# Nanobody variants against a BIG2 domain-containing protein

The nanobody covers a patch of β-strands and adjoining loops on a BIG2 domain-containing protein from a Lachnospiraceae bacterium. The surface is rich in aspartate and glutamate, with isoleucine, tryptophan and tyrosine among the acids. Nothing here is measured: the structures are predictions, and every binding outcome is inferred from them.

Target: MKKYAALLVLSLALAGCGKETDYVKSMELDEKNITVETDDIEDVEVRVEIVGNASREVTAVSSDPSLVSVEAWEDDEEPGLSYVDLETFEGTGEAEVTITSVGKDKNDREITEKVKVTVVDTPLEDDEDEAE

Starting nanobody: EVQLVESGGGLVQAGGFLRLSCELRGSRASAVPVAWFRQAPGKEREFVAGMRGSTEYAEFVKGRFTISRDNAKSTVYLQMSSLKPEDTAIYFCARLRPGGGFTPSDSAHYWGRGTQVTVSS

A model of the two together, with the target as the first chain:
């Protein structure tokens, strides 16, 4: 007779499913737009804050690994600090690197951030330096 | 521009000690994955030790060599002890490629110029 009771129970169950004491509070990047020369390696720093015992790890995926290859790894001294290394090759262009928290936020969702990586040829640095 | 600068090589008696240094210059990051490789005359470069968050060692040097890092100086060290004539080689540090293994063809993007280690019997 009371369909509202069944719906309310389902809503409360979903609200109580997650571990409200263990979650990723935030994930912050030091840069979200970076220009890198061809045949180079740079990095992006990623800081993950947690509550309780959530994972501080991150993963990284490149939209074009032949243009920009990526690897995430954790600092051995600062908890929650990771580096996302960006290696470039001979090509120029743009790629998008998606950085994703391994742990979930308090709404049981991954935190995702994107980095726009622009790969350029080594600039000519002689314009005014040669004049001197 | 990114550079890797090795130092600390030289001539040493068997059983002796050396500490090699690899300084990373020209990068905004002070903490990067680095490995040491070596190349004896007529041989291919081979992996010695690396740091990628954690440390890894080739089996032939485990227990005799220690890799470490000082992020404030952007420097990675290779502490070499109990040196043998077989350790005679040019030692190179290299910036490791993302997702690469430890072989020379797959593992390194930047190489230093190398530093000679000679162990006399």
């Amino acid at each position: 007779m009371k369909k509202y009771a069944a719906l309310l129970v389902l809503s409360l169950a979903l609200a109580g499913c997650g571990k409200e004491t263990d979650y990723v509070k935030s994930m912050e990047l030091d840069e979200k737009n970076i220009t890198v020369e061809t045949d180079d390696i740079e990095d992006v720093e990623v800081r993950v804050e947690i509550v309780g015992n959530a994972s501080r790890e991150v993963t990284a995926v490149s939209s074009d690994p032949s243009l920009v290859s990526v690897e995430a790894w954790e600092d051995d001294e600062e908890p929650g600090l990771s580096y996302v290394d960006l290696e470039t090759f001979e090509g120029t262009g743009e790629a998008e690197v998606t950085i994703t928290s391994v742990g979930k936020d308090k709404n049981d969702r991954e935190i995702t951030e994107k980095v726009k990586v622009t790969v350029v040829d080594t600039p000519l640095e002689d314009d005014e330096d040669e004049a001197e | 521009e990114v550079q890797l600068v090795e130092s600390g090589g030289g001539l040493v008696q068997a059983g002796g000690f050396l500490r090699l240094s690899c300084e990373l210059r020209g990068s905004r990051a002070s903490a990067v994955p680095v490995a040491w490789f070596r190349q004896a005359p007529g041989k291919e470069r081979e992996f010695v030790a690396g740091m990628r968050g954690s440390t890894e060692y080739a089996e032939f040097v485990k227990g005799r060599f220690t890799i470490s890092r000082d992020n404030a100086k952007s420097t990675v060290y290779l502490q070499m002890s109990s040196l043998k004539p077989e350790d005679t080689a040019i030692y190179f540090c290299a910036r490791l490629r993302p997702g690469g293994g430890f072989t020379p063809s797959d593992s390194a993007h930047y190489w230093g110029r190398g530093t000679q280690v000679t162990v006399s019997s």

Numbering runs sequentially along each chain, without an antibody scheme. All swaps are in the nanobody, and each variant is compared with the parent, the best design at that point.

## R95G and L96Y

In CDR3, R95 packs on target I41 and forms a salt bridge with D85, while L96 grazes I41. The variant scores below the parent and has no reliable pose. Losing the charge pair may contribute, although the larger tyrosine could too.

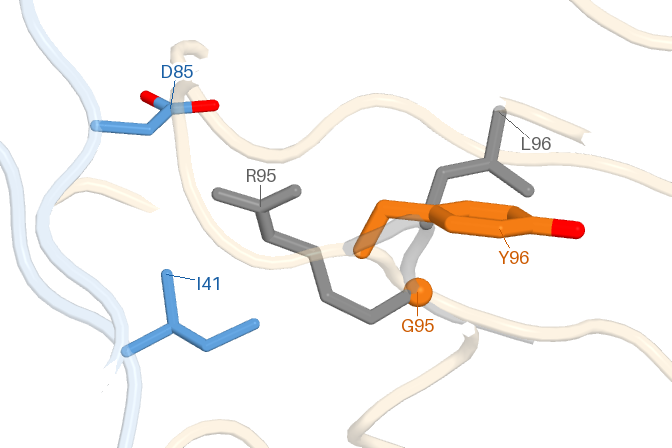
R95G and L96Y overlaid on the parent's pose near target I41 and D85, with old side chains gray, new ones orange and target residues blue. Here and below, any dashes link polar atoms that lie close in one sampled model; the discussion ignores those that don't recur across predictions.

## R28K and Y110R

R28 in CDR1 pairs with target E31 and rests on E42; Y110 in CDR3 hydrogen-bonds to target D40 and lies against D40 and I41. Predicted affinity falls, and the pose is uncertain. Added positive charge does not appear sufficient, even on this acidic surface.

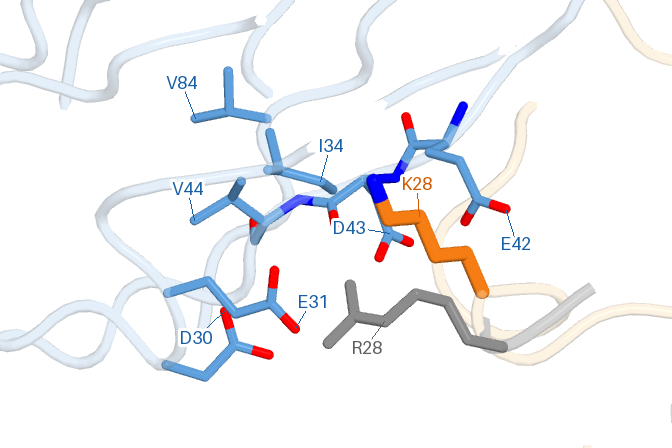
R28K superimposed on the parent's pose, near target D30, E31, E42 and D43.

## P98Y and G99P

P98 in CDR3 sits against target S69, V70, E71, D85 and E87, and the backbone of G99 hydrogen-bonds to E71. The pair of swaps is computed to be unfavorable, with no dependable placement. Tyrosine may be too bulky, and proline restricts the backbone and lacks an amide hydrogen.

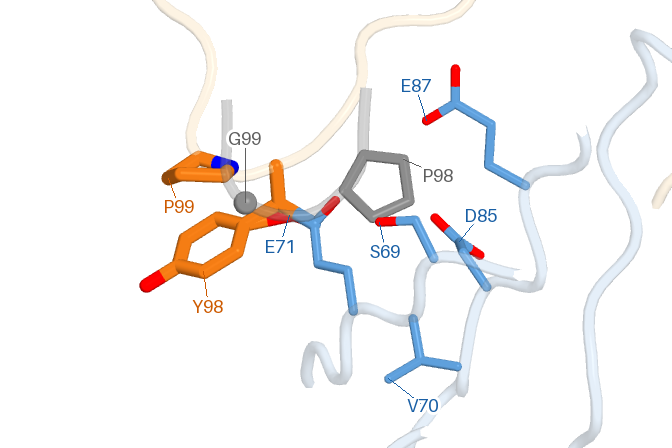
P98Y and G99P beside target S69, V70, E71, D85 and E87.

## V32L and P33N

In CDR1, V32 brushes target W73 and P33 packs on it. Predicted affinity is essentially unchanged, so the parent stays. L32 has no lasting contact, while N33 keeps the W73 packing and hydrogen-bonds to target D85. Nanobody R28 and A31 also gain backbone hydrogen bonds, without evident net benefit.

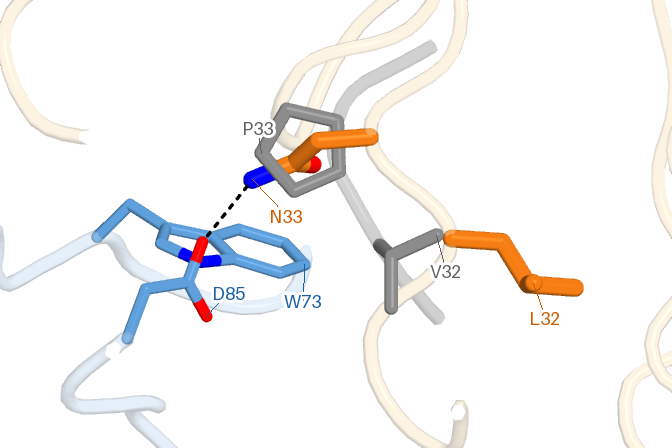
P33N and V32L near target W73 and D85.

## R28N and R95S

These swaps neutralize the arginines that pair with target E31 and D85. The variant is predicted to bind worse and cannot be placed with confidence. Reduced attraction to the acids is a plausible cause, but neither swap is isolated.

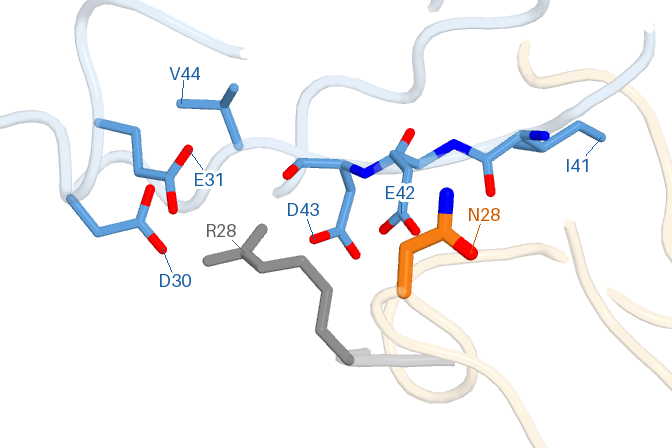
R28N laid onto the parent's pose, near target D30, E31, E42 and D43.

## V32F and P98L

V32 lies at the edge of target W73, and P98 sits between target E71, D85 and E87. Together the swaps are expected to reduce affinity. No trustworthy pose emerges; both side chains grow, so crowding is possible at either position.

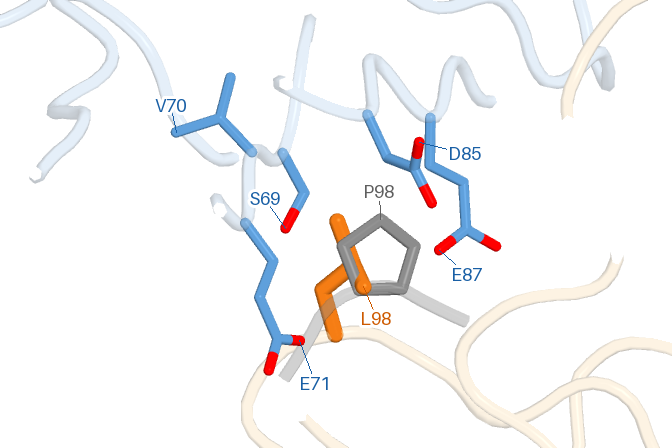
P98L against target S69, V70, E71, D85 and E87.

## R52T and G99L

Both old residues engage target E71: R52 in CDR2 through packing and a salt bridge, G99 through its backbone. This variant scores below the parent, its pose unresolved. Threonine cannot supply the charge, and leucine may constrain the CDR3 loop.

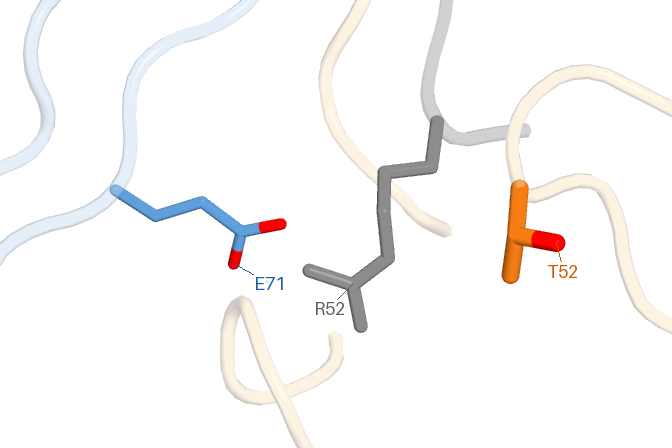
R52T next to target E71.

## A29Q and P98V

A29 in CDR1 makes only glancing contact with target D43, while P98 packs on target S69, V70, E71, D85 and E87. Predicted affinity rises sharply, and this variant becomes the parent.

Q29 packs on target E42 and D43 and hydrogen-bonds to D43. V98 retains the proline's packing and adds a backbone hydrogen bond to target E87. Valine is similarly compact but has the amide hydrogen that proline lacks, which probably suits this site. Either swap, or both, may account for the gain.

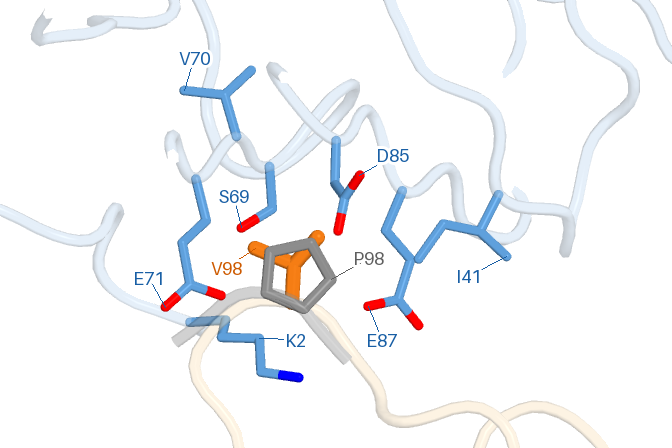
P98V among target I41, S69, V70, E71, D85 and E87.

## A108Y and Y110V

A108 in CDR3 has no persistent target contact, whereas Y110 hydrogen-bonds to target D40 and packs on I41. The variant is predicted to bind better, and both swaps are carried forward. Neither new residue steadily touches the target, and nanobody R28 and R95 lose salt bridges to target D43 and D85, respectively. The contacts do not explain the improvement.

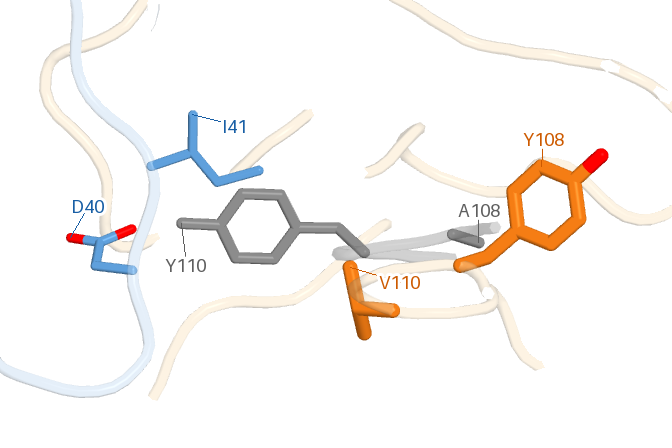
Y110V and A108Y with target D40 and I41.

## R52L

R52 now packs on target E71 and W73 and retains its salt bridge with E71. This single swap is computed to be strongly unfavorable. Leucine keeps the W73 packing but loses E71, and a restored bridge from nanobody R95 to target D85 does not compensate. The charge pair with E71 is probably important, consistent with the variant containing R52T.

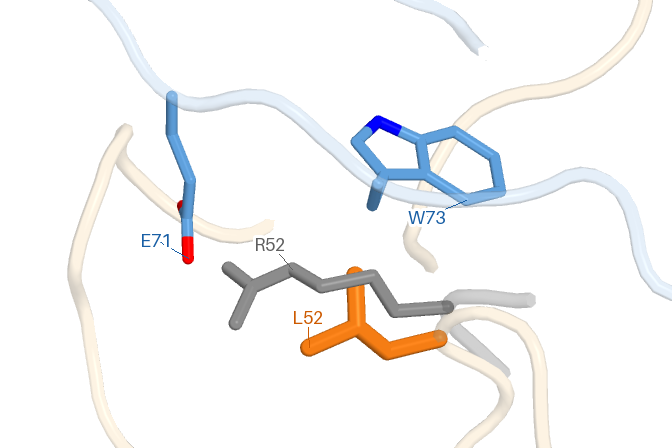
R52L beside target E71 and W73.

## Q29R and G53S

In the current parent, Q29 packs on target D43 and hydrogen-bonds to D85 and, through its backbone, E42. G53 in CDR2 skims target W73, E74 and D76. Predicted affinity falls. R29 forms a salt bridge with target D43, and S53 bonds to the backbone of target E74. These gains may not repay the loss of the glutamine's hydrogen bonds.

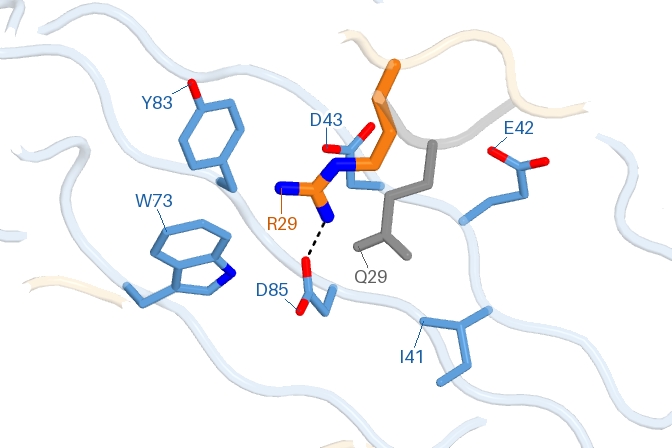
Q29R near target E42, D43, Y83 and D85.

## Q29F and V98P

Q29 hydrogen-bonds to target E42 and D85, and V98 makes its backbone bond to target E87. The variant scores far below the parent and lacks a credible pose. Phenylalanine offers the acids no polar group, and proline cannot donate a backbone hydrogen bond, so both could contribute.

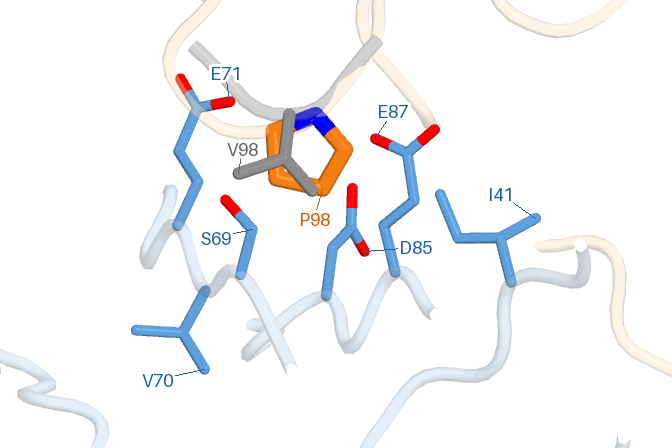
V98P near target S69, V70, E71, D85 and E87.

## R28L

The only steady contact of R28 in this parent is a backbone hydrogen bond to target E42. The swap is expected to reduce affinity greatly, and the pose becomes uncertain. A backbone contact alone does not explain this; the arginine may supply broader electrostatic attraction or help shape CDR1.

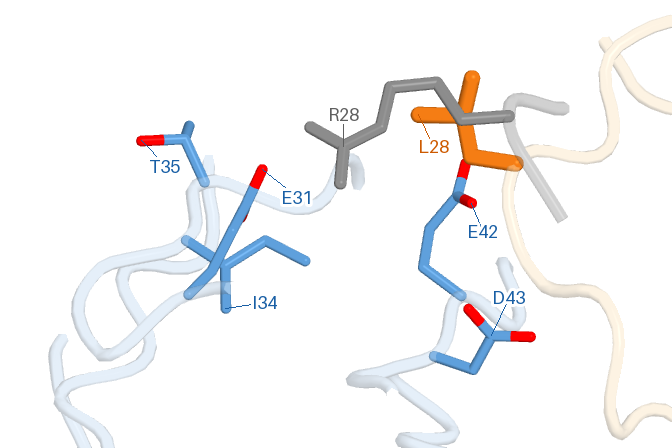
R28L overlaid on the parent's pose, near target E31, I34, E42 and D43.

## S27V and Q29M

In CDR1, S27 hydrogen-bonds to target E42, and Q29 bonds to both E42 and D85. The variant is predicted to bind much worse. V27 has no steady contact, and M29 only packs on target D43 and E45. Although nanobody R28 gains contacts with target D30 and D43, nonpolar replacements seem poorly matched to these acids.

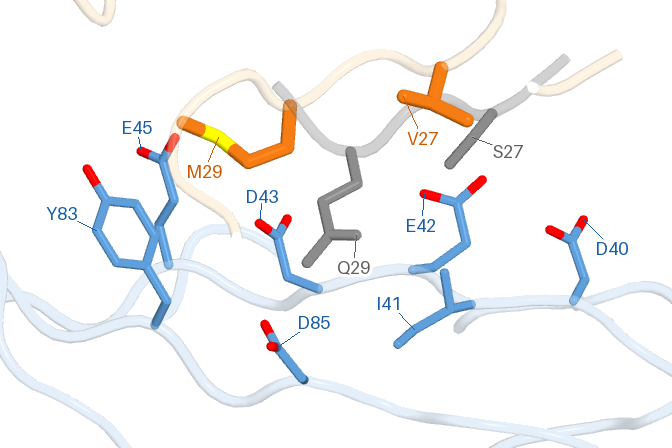
Q29M and S27V near target E42, D43, E45 and D85.

## P33S

P33 packs on target W73. Replacing it is computed to be favorable, and the variant becomes the parent. S33 scarcely reaches W73, but other CDR1 residues gain contacts: S27 hydrogen-bonds to target D40, Q29 packs on target I41, and the A31 backbone bonds to target D43. A small residue may let the loop settle differently. Removing proline may not suffice, since P33N with V32L was neutral in an earlier parent.

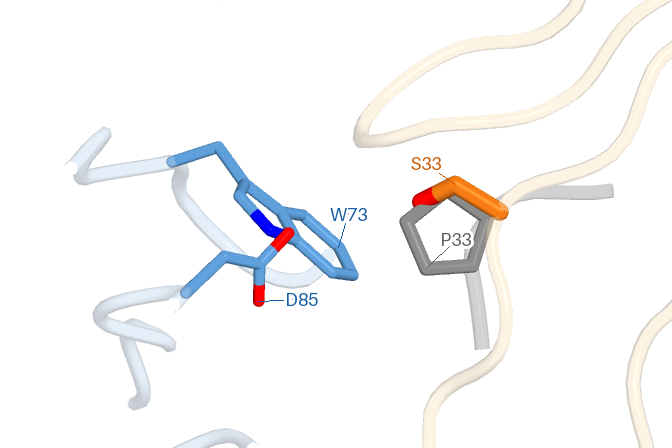
P33S with target W73 and D85.

## Q29S and V98P

Q29 now packs on target I41 and E42, while V98 retains its broad packing and backbone bond to target E87. Predicted affinity falls steeply. S29 trades packing for hydrogen bonds to target I41 and E42. P98 packs on target I41, D85 and E87 but loses S69, V70, E71 and the backbone bond. Nanobody S27 and H109 also lose contacts. Proline may displace CDR3, though its effect cannot be separated from that of Q29S.

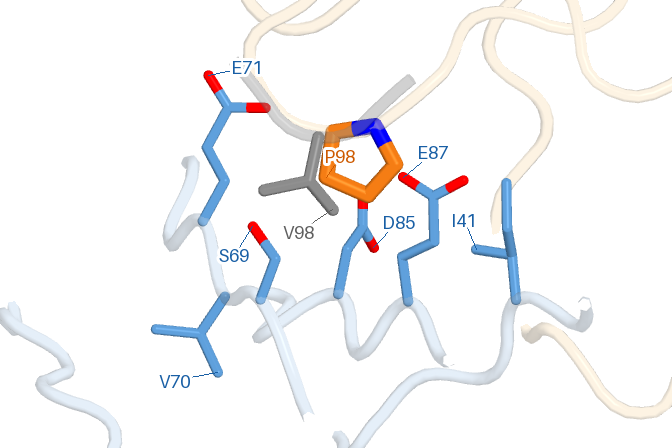
V98P beside target I41, S69, V70, E71, D85 and E87.

## The resulting design

The best design carries A29Q, P33S, P98V, A108Y and Y110V. It is predicted to bind far better than the starting nanobody, with a confidently modelled interface.

Final nanobody: EVQLVESGGGLVQAGGFLRLSCELRGSRQSAVSVAWFRQAPGKEREFVAGMRGSTEYAEFVKGRFTISRDNAKSTVYLQMSSLKPEDTAIYFCARLRVGGGFTPSDSYHVWGRGTQVTVSS

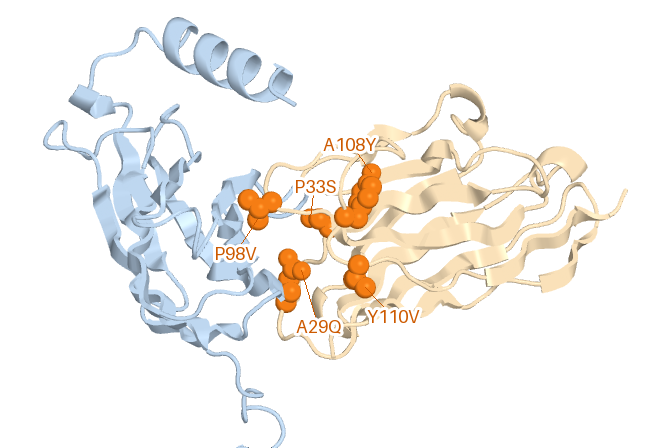
The whole final complex, with the target pale blue, the nanobody pale orange and the changed side chains as orange spheres.

## What the predictions favor

The predictions favor arginines at particular places on this acidic surface. Nanobody R52, R95 and R97 pair with target E71, D40 and E87, respectively, and R28 rests on target E42. Single swaps support keeping R28 and R52; the evidence for R95 comes from paired swaps, and R97 is untested.

In CDR3, the preferred arrangement is a compact valine at 98, packed across target S69–E71, D85 and E87 with its backbone free to hydrogen-bond, followed by G99 bonding to target E71. In CDR1, it is polar S27 and Q29 along target D40–E42, with a small serine at 33. Nanobody A31, R52 and R69 cover target W73, and nanobody H109 lies against target D39 and I41.

The predictions argue against leucine at 28 or 52 and, less directly, against proline or bulky residues at 98 and 99 or nonpolar residues at 27 and 29. Extra positive charge or a new hydrogen bond does not by itself ensure better predicted binding.